A nanobody against a SUKH-4 family immunity protein

A tryptophan sits between a glutamate and an aspartate on one helix of the target, a SUKH-4 family immunity protein from Streptomyces, offering a large nonpolar face among negative charges. Every structure and binding outcome here is computed, and none has been measured.

Target sequence: MDSASGRNLIRFGIFGLGSSMYFDEASREVLYGRNPQDVELVNTSLSAFTQCVVRLGEIFPFYDEEADVDEWEAGAQGVEDVIREVDLDAYREGAYWYEFRWDVSMGDFRE

Starting nanobody: QVQLVESGGGSVQAGGSLRLSCAASGRTDSLKYMAWFRQAPGKERENVAVINVRGGKTYYAESVKGRFTISRDNAKNTVYLQMNSLKPEDTAVYYCAARSTIGGGFSRPFSYDYWGQGTQVTVSS

Predicted structure:
């Protein structure tokens, strides 16, 4: 059990250097962060997280290789729409999916 | 291997301006994001600004929006932080950071692969 603040967190993924994905057994939330004491919300439930991943996979690629800036933004809006539809409370400035949407708007998902 | 070297820190009166520089060297062609973070005494390291290396799009923490500007000189592999209207609350060690991945978390220190040594900024009233 990865619990430092009285929470029971189950680590189920590794994200980049020094960060992980966690599941909180009590709240049923999906979180990410450096360690159990330093985590932030990704999705309000595992079901919502799974739906986000599946739904985004259904619209990927978010744009084709020849897309322009307007098409990049349309792809990013599509990502935002999925997250807000599935799990509105997870979509907030500075949160994981908000920043993911920002990445999509930069055209880096053409590859 | 990427090396980041900050410069431009120092002391200034409230309301003043400073410009920080971060020179990147090494294998910089894989970088996706460069960022400025800061850490005040007794506080956690926090994001100040982020720039996407390829497209130049920028992100700012709410506390500095409208006062700070991040920019990049591609020819020199250098990122800048122009800090205007400085407040005593801006006093901190400022760190340059870079990452070669995309995805959420670009405002979080744990998402960055490379870090500079930091440069002190002190704003006196």
């Amino acid at each position: 059990m990865d619990s430092a603040s009285g929470r029971n967190l189950i680590r189920f993924g590794i994200f980049g250097l020094g960060s992980s994905m966690y599941f909180d057994e009590a709240s049923r939330e999906v979180l990410y962060g450096r360690n159990p004491q330093d985590v932030e919300l990704v999705n309000t439930s595992l079901s919502a997280f799974t739906q986000c991943v599946v739904r985004l996979g259904e619209i990927f690629p978010f744009y084709d290789e020849e897309a322009d800036v307007d098409e990049w933004e349309a792809g990013a809006q599509g990502v935002e729409d999925v997250i807000r539809e599935v799990d509105l409370d997870a979509y907030r400035e500075g949160a994981y999916w908000y920043e993911f949407r920002w990445d999509v708007s930069m055209g880096d998902f053409r590859e | 291997q990427v090396q980041l070297v900050e410069s431009g820190g120092g002391s200034v009166q409230a309301g003043g301006s400073l410009r920080l520089s971060c020179a990147a060297s090494g294998r910089t062609d894989s970088l996706k994001y460069m960022a400025w973070f800061r850490q005040a005494p007794g506080k956690e390291r926090e994001n100040v600004a982020v720039i996407n290396v390829r497209g130049g799009k920028t992100y700012y923490a709410e506390s500095v929006k409208g006062r700070f500007t991040i920019s990049r000189d591609n020819a020199k592999n250098t990122v800048y932080l122009q800090m205007n209207s400085l407040k005593p609350e801006d006093t901190a060690v400022y760190y340059c950071a870079a990452r070669s991945t995309i995805g959420g978390g670009f405002s979080r220190p744990f998402s960055y692969d490379y870090w500079g040594q930091g440069t002190q900024v002190t704003v006196s009233s």

Numbering runs sequentially along each chain. That tryptophan is target W102, and its acidic neighbors are E99 and D103. All mutations are in the binder, and each variant is built on the running best, initially the starting nanobody.

Q: Should K57N in CDR2, with G103M, S107D and R108T in CDR3, be considered a predicted gain-of-binding variant?

A: No, it is predicted to lose a great deal of binding, and cannot be placed reliably. Originally, K57 lies against target W102 and M106, G103 and S107 hydrogen-bond to target D103 and E99, and R108 forms a salt bridge with target E40. Removing a positive charge and adding a negative one probably suits this acidic site poorly, though no mutation can be singled out.

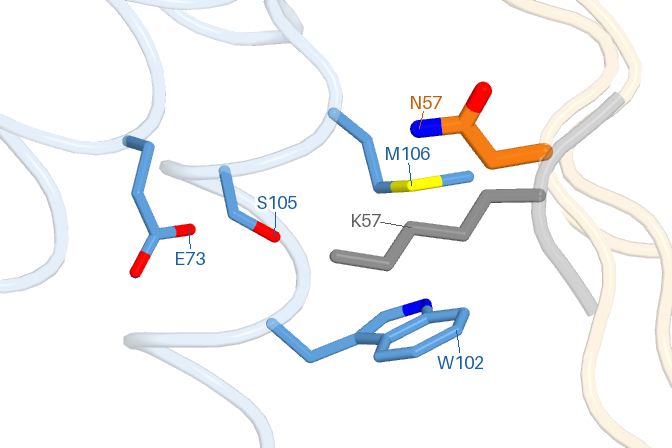
K57N near target W102, S105 and M106, with the old side chain gray, the new one orange and target residues blue. These views use one predicted model apiece and draw its polar contacts as dashes; some don't hold up in repeat predictions, and the text doesn't count them.

Q: Is F106S in CDR3 expected to weaken or strengthen the binder's grip?

A: It is expected to weaken it greatly. F106 rests against target E99 and W102, and with serine the model finds no dependable arrangement. Serine could still make the backbone hydrogen bond to E99, so the lost nonpolar surface is the likelier cause.

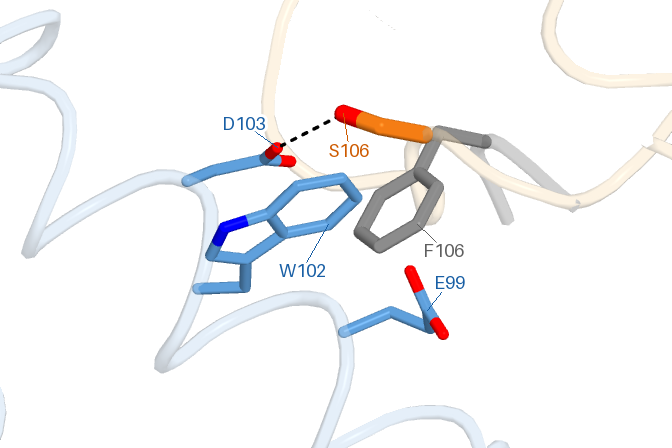
F106S near target E99, W102 and D103.

Q: Is predicted binding lower or higher after G56K in CDR2 with S107I, R108A and F110Q in CDR3?

A: Much lower, with the binder's position uncertain. G56 only grazes the target, but the other mutations remove the hydroxyl that bonds to target E99, the charge that pairs with E40, and the ring lying across S19, Y32, G33 and R34. Any of these losses could contribute.

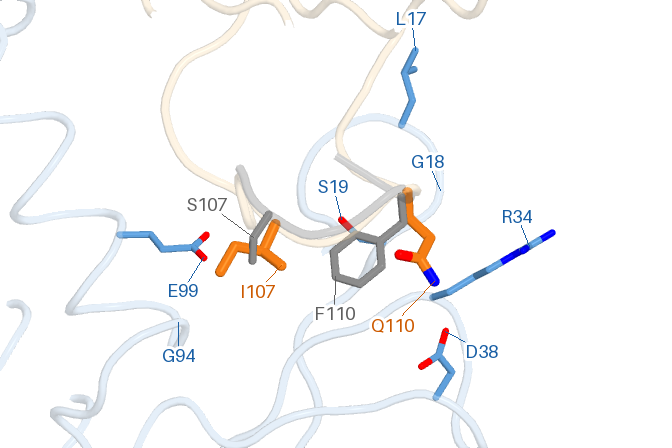
F110Q and S107I near target S19, R34 and E99, with the variant overlaid on the earlier pose.

Q: Claim: K57W, with G104L, S107K and S111E in CDR3, gives a better predicted binder than the running best. Agree or disagree?

A: Disagree; it is predicted to bind far worse, and no trustworthy complex emerges. Tryptophan cannot reproduce K57's hydrogen bond to target S105, and lysine replaces the small hydroxyl at target E99. G104 makes only glancing contact and S111 nothing steady. Crowding is plausible, but the effects cannot be separated.

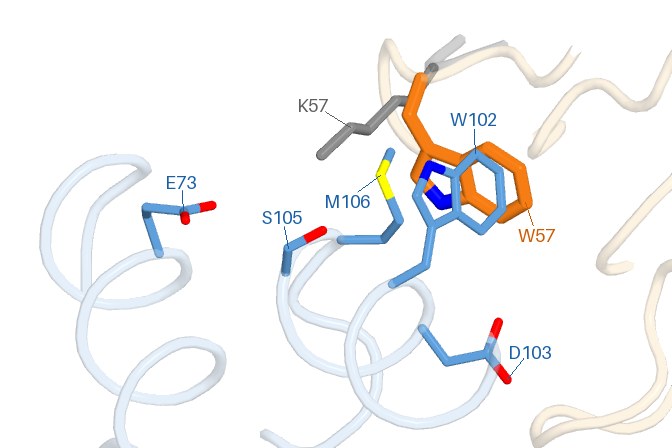
K57W near target W102, S105 and M106, with the variant overlaid on the earlier pose.

Q: Would R54Y in CDR2 change predicted binding relative to the running best?

A: No, it stays essentially the same. R54 forms a salt bridge with target D108 but also sits near the positive target R110, whereas tyrosine merely brushes D108. Losing an attraction and a repulsion together may cancel out. The mutation is not kept.

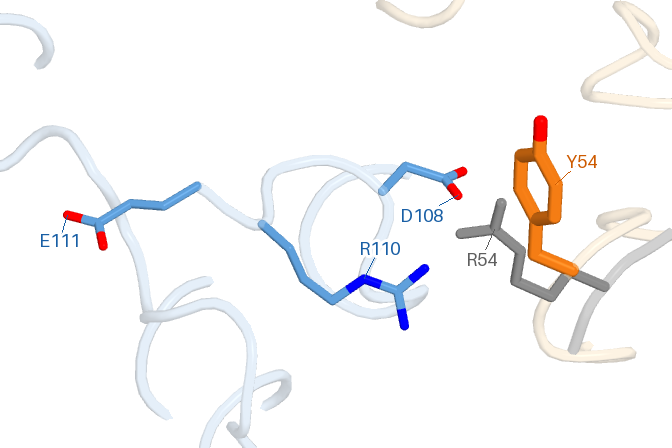
R54Y near target D108, R110 and E111.

Q: What's the likely effect of G104R in CDR3?

A: Likely a loss in binding, with no reliable pose. G104 lies just within reach of target F15, Y96, E99 and F100. Even near an acid, arginine may be too bulky, or the loop may need glycine's flexibility.

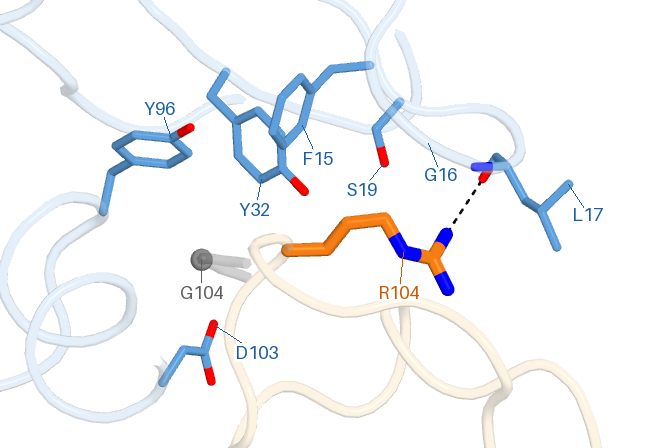
G104R near target F15, Y96 and D103.

Q: Should I102K, G103H, G105N and F110S, all in CDR3, count as a predicted gain of binding?

A: No, the predicted loss is large and the docking unresolved. Polar side chains replace I102, which lies against target D108 and F109, and F110, which covers the patch around target Y32. G103 and G105 bond to target D103 and E99 through their backbones, so adding side chains may also distort the loop.

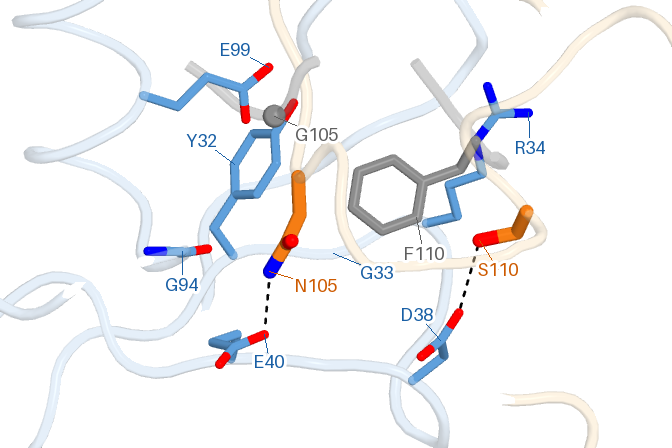
F110S and G105N near target Y32, R34 and E99.

Q: Do I102R, G105Y, F106N and R108H in CDR3 weaken or strengthen the modelled grip?

A: They weaken the modelled grip sharply, leaving no credible pose. The nonpolar I102 and F106 are gone, and histidine, shorter and mostly uncharged, is a poor substitute for arginine at target E40. Losing the ring against target W102 might be enough, judging by F106S.

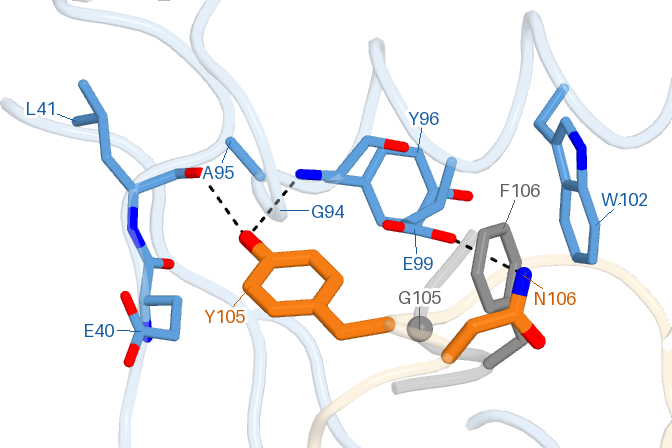
G105Y and F106N near target E40, E99 and W102.

Q: Is predicted binding lower or higher after F106R?

A: Far lower, and the model cannot settle on a placement. Arginine might seem a good partner for target E99, but it replaces the ring lying against W102. Together with F106S, this suggests that the position needs nonpolar character rather than just size.

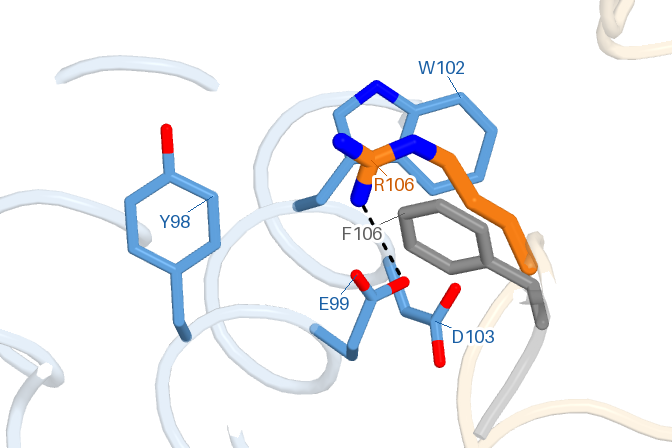
F106R near target E99, W102 and D103.

Q: Claim: F110T improves predicted binding over the running best. Agree or disagree?

A: Disagree; predicted binding is worse, and the pose becomes uncertain. Threonine is probably too small to span target S19, Y32, G33 and R34 as the phenyl ring does.

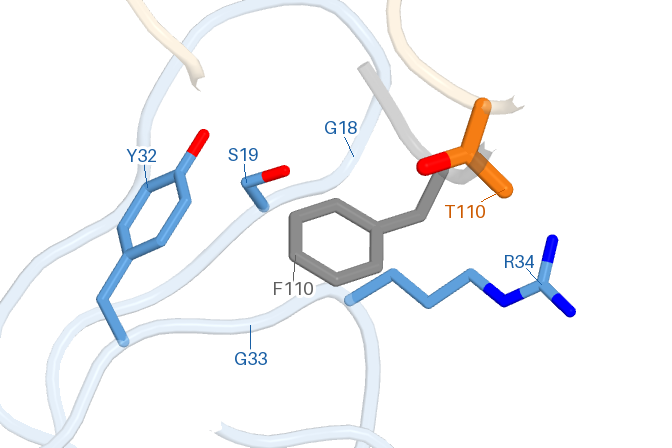
F110T near target S19, Y32 and R34.

Q: Would G55T and T58I in CDR2, with G104S and G105H in CDR3, make any difference to predicted binding?

A: Yes, it is predicted to be weaker, with no well-defined complex. G55, T58 and G104 touch the target only lightly, while G105 bonds to target E99 through its backbone. Replacing glycines may restrict the loops, but the contacts do not identify a cause.

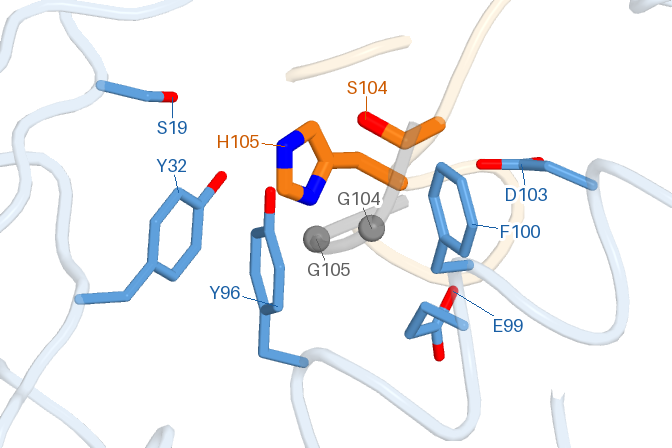
G105H and G104S near target Y96, E99 and D103.

Q: What's the likely effect of K57A in CDR2 with F106V, F110Y and S111T in CDR3?

A: Likely a gain in binding, and this variant becomes the running best. The binder shifts on the target. A57 gives up lysine's contacts with target W102 and S105 and nestles against W72 and M106. V106 moves from target E99 and W102 to M106, its backbone now bonding to D103. Y110 keeps target R34 and picks up L17, which T111 also meets.

Elsewhere, binder Y33 trades its hydrogen bond to target D103 for one to the M106 backbone, and framework E62 reaches target E93. Binder N52 loses its bond to target D108, and I102 leaves F109. Valine shows that position 106 need not be aromatic in this combination, but no mutation earns the credit alone.

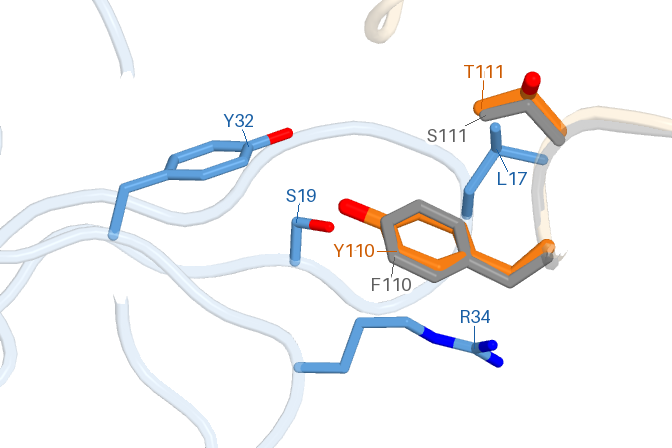
F110Y and S111T near target L17, Y32 and R34, with the earlier binder overlaid on the variant's pose.

Q: Should G55A in CDR2 be considered a predicted gain-of-binding variant?

A: Yes, it is predicted to gain binding, and it is carried forward. In the shifted pose, G55 only skims target V69 and W72. Alanine sits against the W72 ring, so its methyl group probably fills a small nonpolar gap.

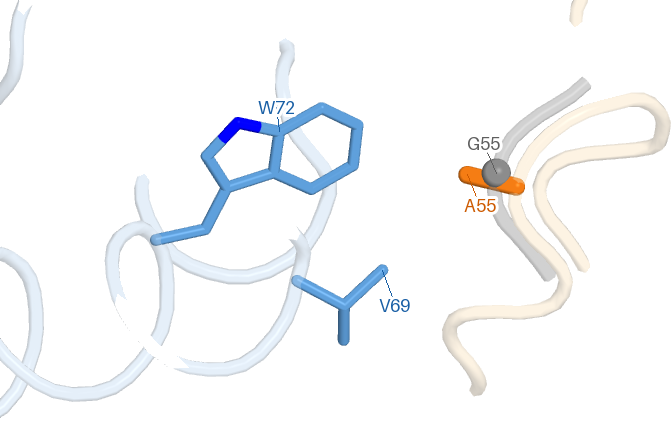
G55A near target V69 and W72.

Q: Is Y110F expected to weaken or strengthen the grip?

A: It is expected to weaken it. Phenylalanine keeps target R34 but loses L17. Binder R108 also leaves target Y32, although G105 gains a backbone bond to D103. Tyrosine's hydroxyl may help seat the ring in this pose, but no hydrogen bond from it is evident.

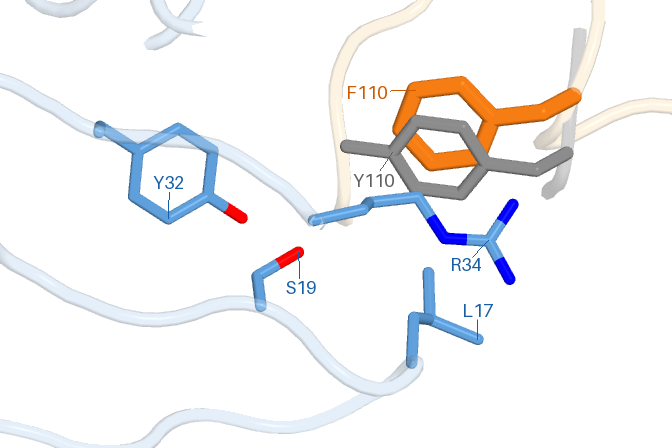
Y110F near target L17, Y32 and R34.

Q: Is predicted binding lower or higher after Y59W in CDR2?

A: Lower. Tyrosine and tryptophan both lie against target W102 and M106, so the contacts leave the loss unexplained.

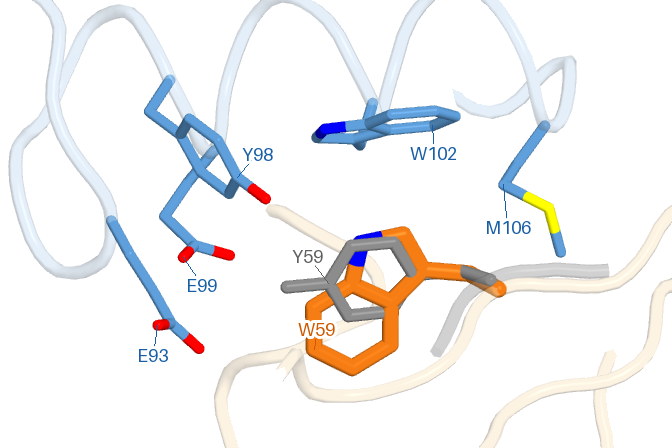
Y59W near target Y98, W102 and M106.

Q: Claim: G104K makes a better predicted binder than the running best. Agree or disagree?

A: Disagree; it is predicted to bind worse. Glycine grazes target L17 and D108, while lysine approaches D103 and D108 without forming a salt bridge. G105 gains a backbone bond to target D103, but binder V106, R108 and T111 lose contact with target D108, Y32 and L17, respectively. As with arginine, a long side chain here seems to disturb the loop.

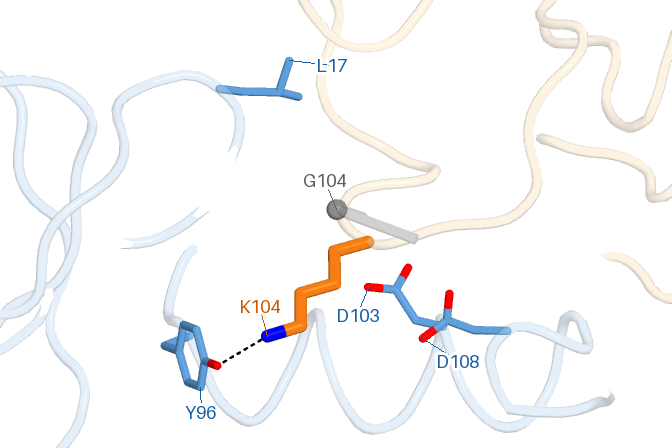
G104K near target L17, D103 and D108.

Q: Would Y33K in CDR1 leave the binder's predicted binding any different?

A: Yes, it is predicted to bind more strongly, and the mutation is kept. Y33 lies against target M106 and hydrogen-bonds to the backbone of M106 and D108. Lysine keeps the M106 contact and forms a salt bridge with D108, probably helped by having a nonpolar stem and a charged tip.

Around it, binder G104 and G105 take over from V106 in bonding to target D103. Binder Y59 leaves target M106 and bonds to Y98, which binder E62 releases. These rearrangements may contribute too.

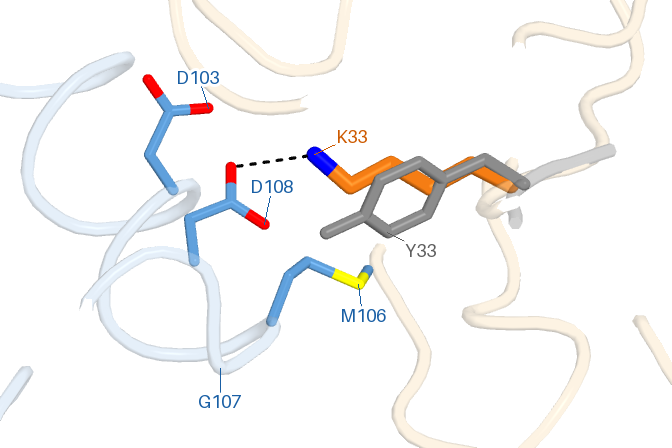
Y33K near target D103, M106 and D108.

The best design overall carries Y33K, G55A, K57A, F106V, F110Y and S111T. It is predicted to bind far better than the starting nanobody, with a confidently modelled interface.

Final nanobody: QVQLVESGGGSVQAGGSLRLSCAASGRTDSLKKMAWFRQAPGKERENVAVINVRAGATYYAESVKGRFTISRDNAKNTVYLQMNSLKPEDTAVYYCAARSTIGGGVSRPYTYDYWGQGTQVTVSS

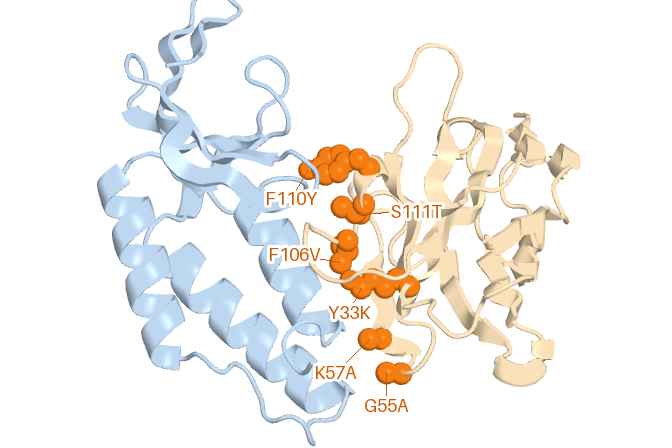
The whole final complex, with the target pale blue, the binder pale orange and side chains that differ from the start as orange spheres.

The predictions favor nonpolar contact with the target's helices: alanines at binder 55 and 57 against W72, tyrosine at 59 against Y98 and W102, and a hydrophobic residue at 106 against W102. They favor positive charges placed to pair with target acids, as binder K33 does with D108, R108 with E40 and K32 with E111. The binder's glycines at 103 to 105 offer their backbone to target D108 and D103, S107 bonds to target E99, and Y110 and T111 cover L17, though several of these positions are never changed alone.

The predictions argue against long, charged side chains at binder 104, serine or arginine at 106, tryptophan at 59 and a small residue at 110, where the final pose prefers tyrosine even to phenylalanine.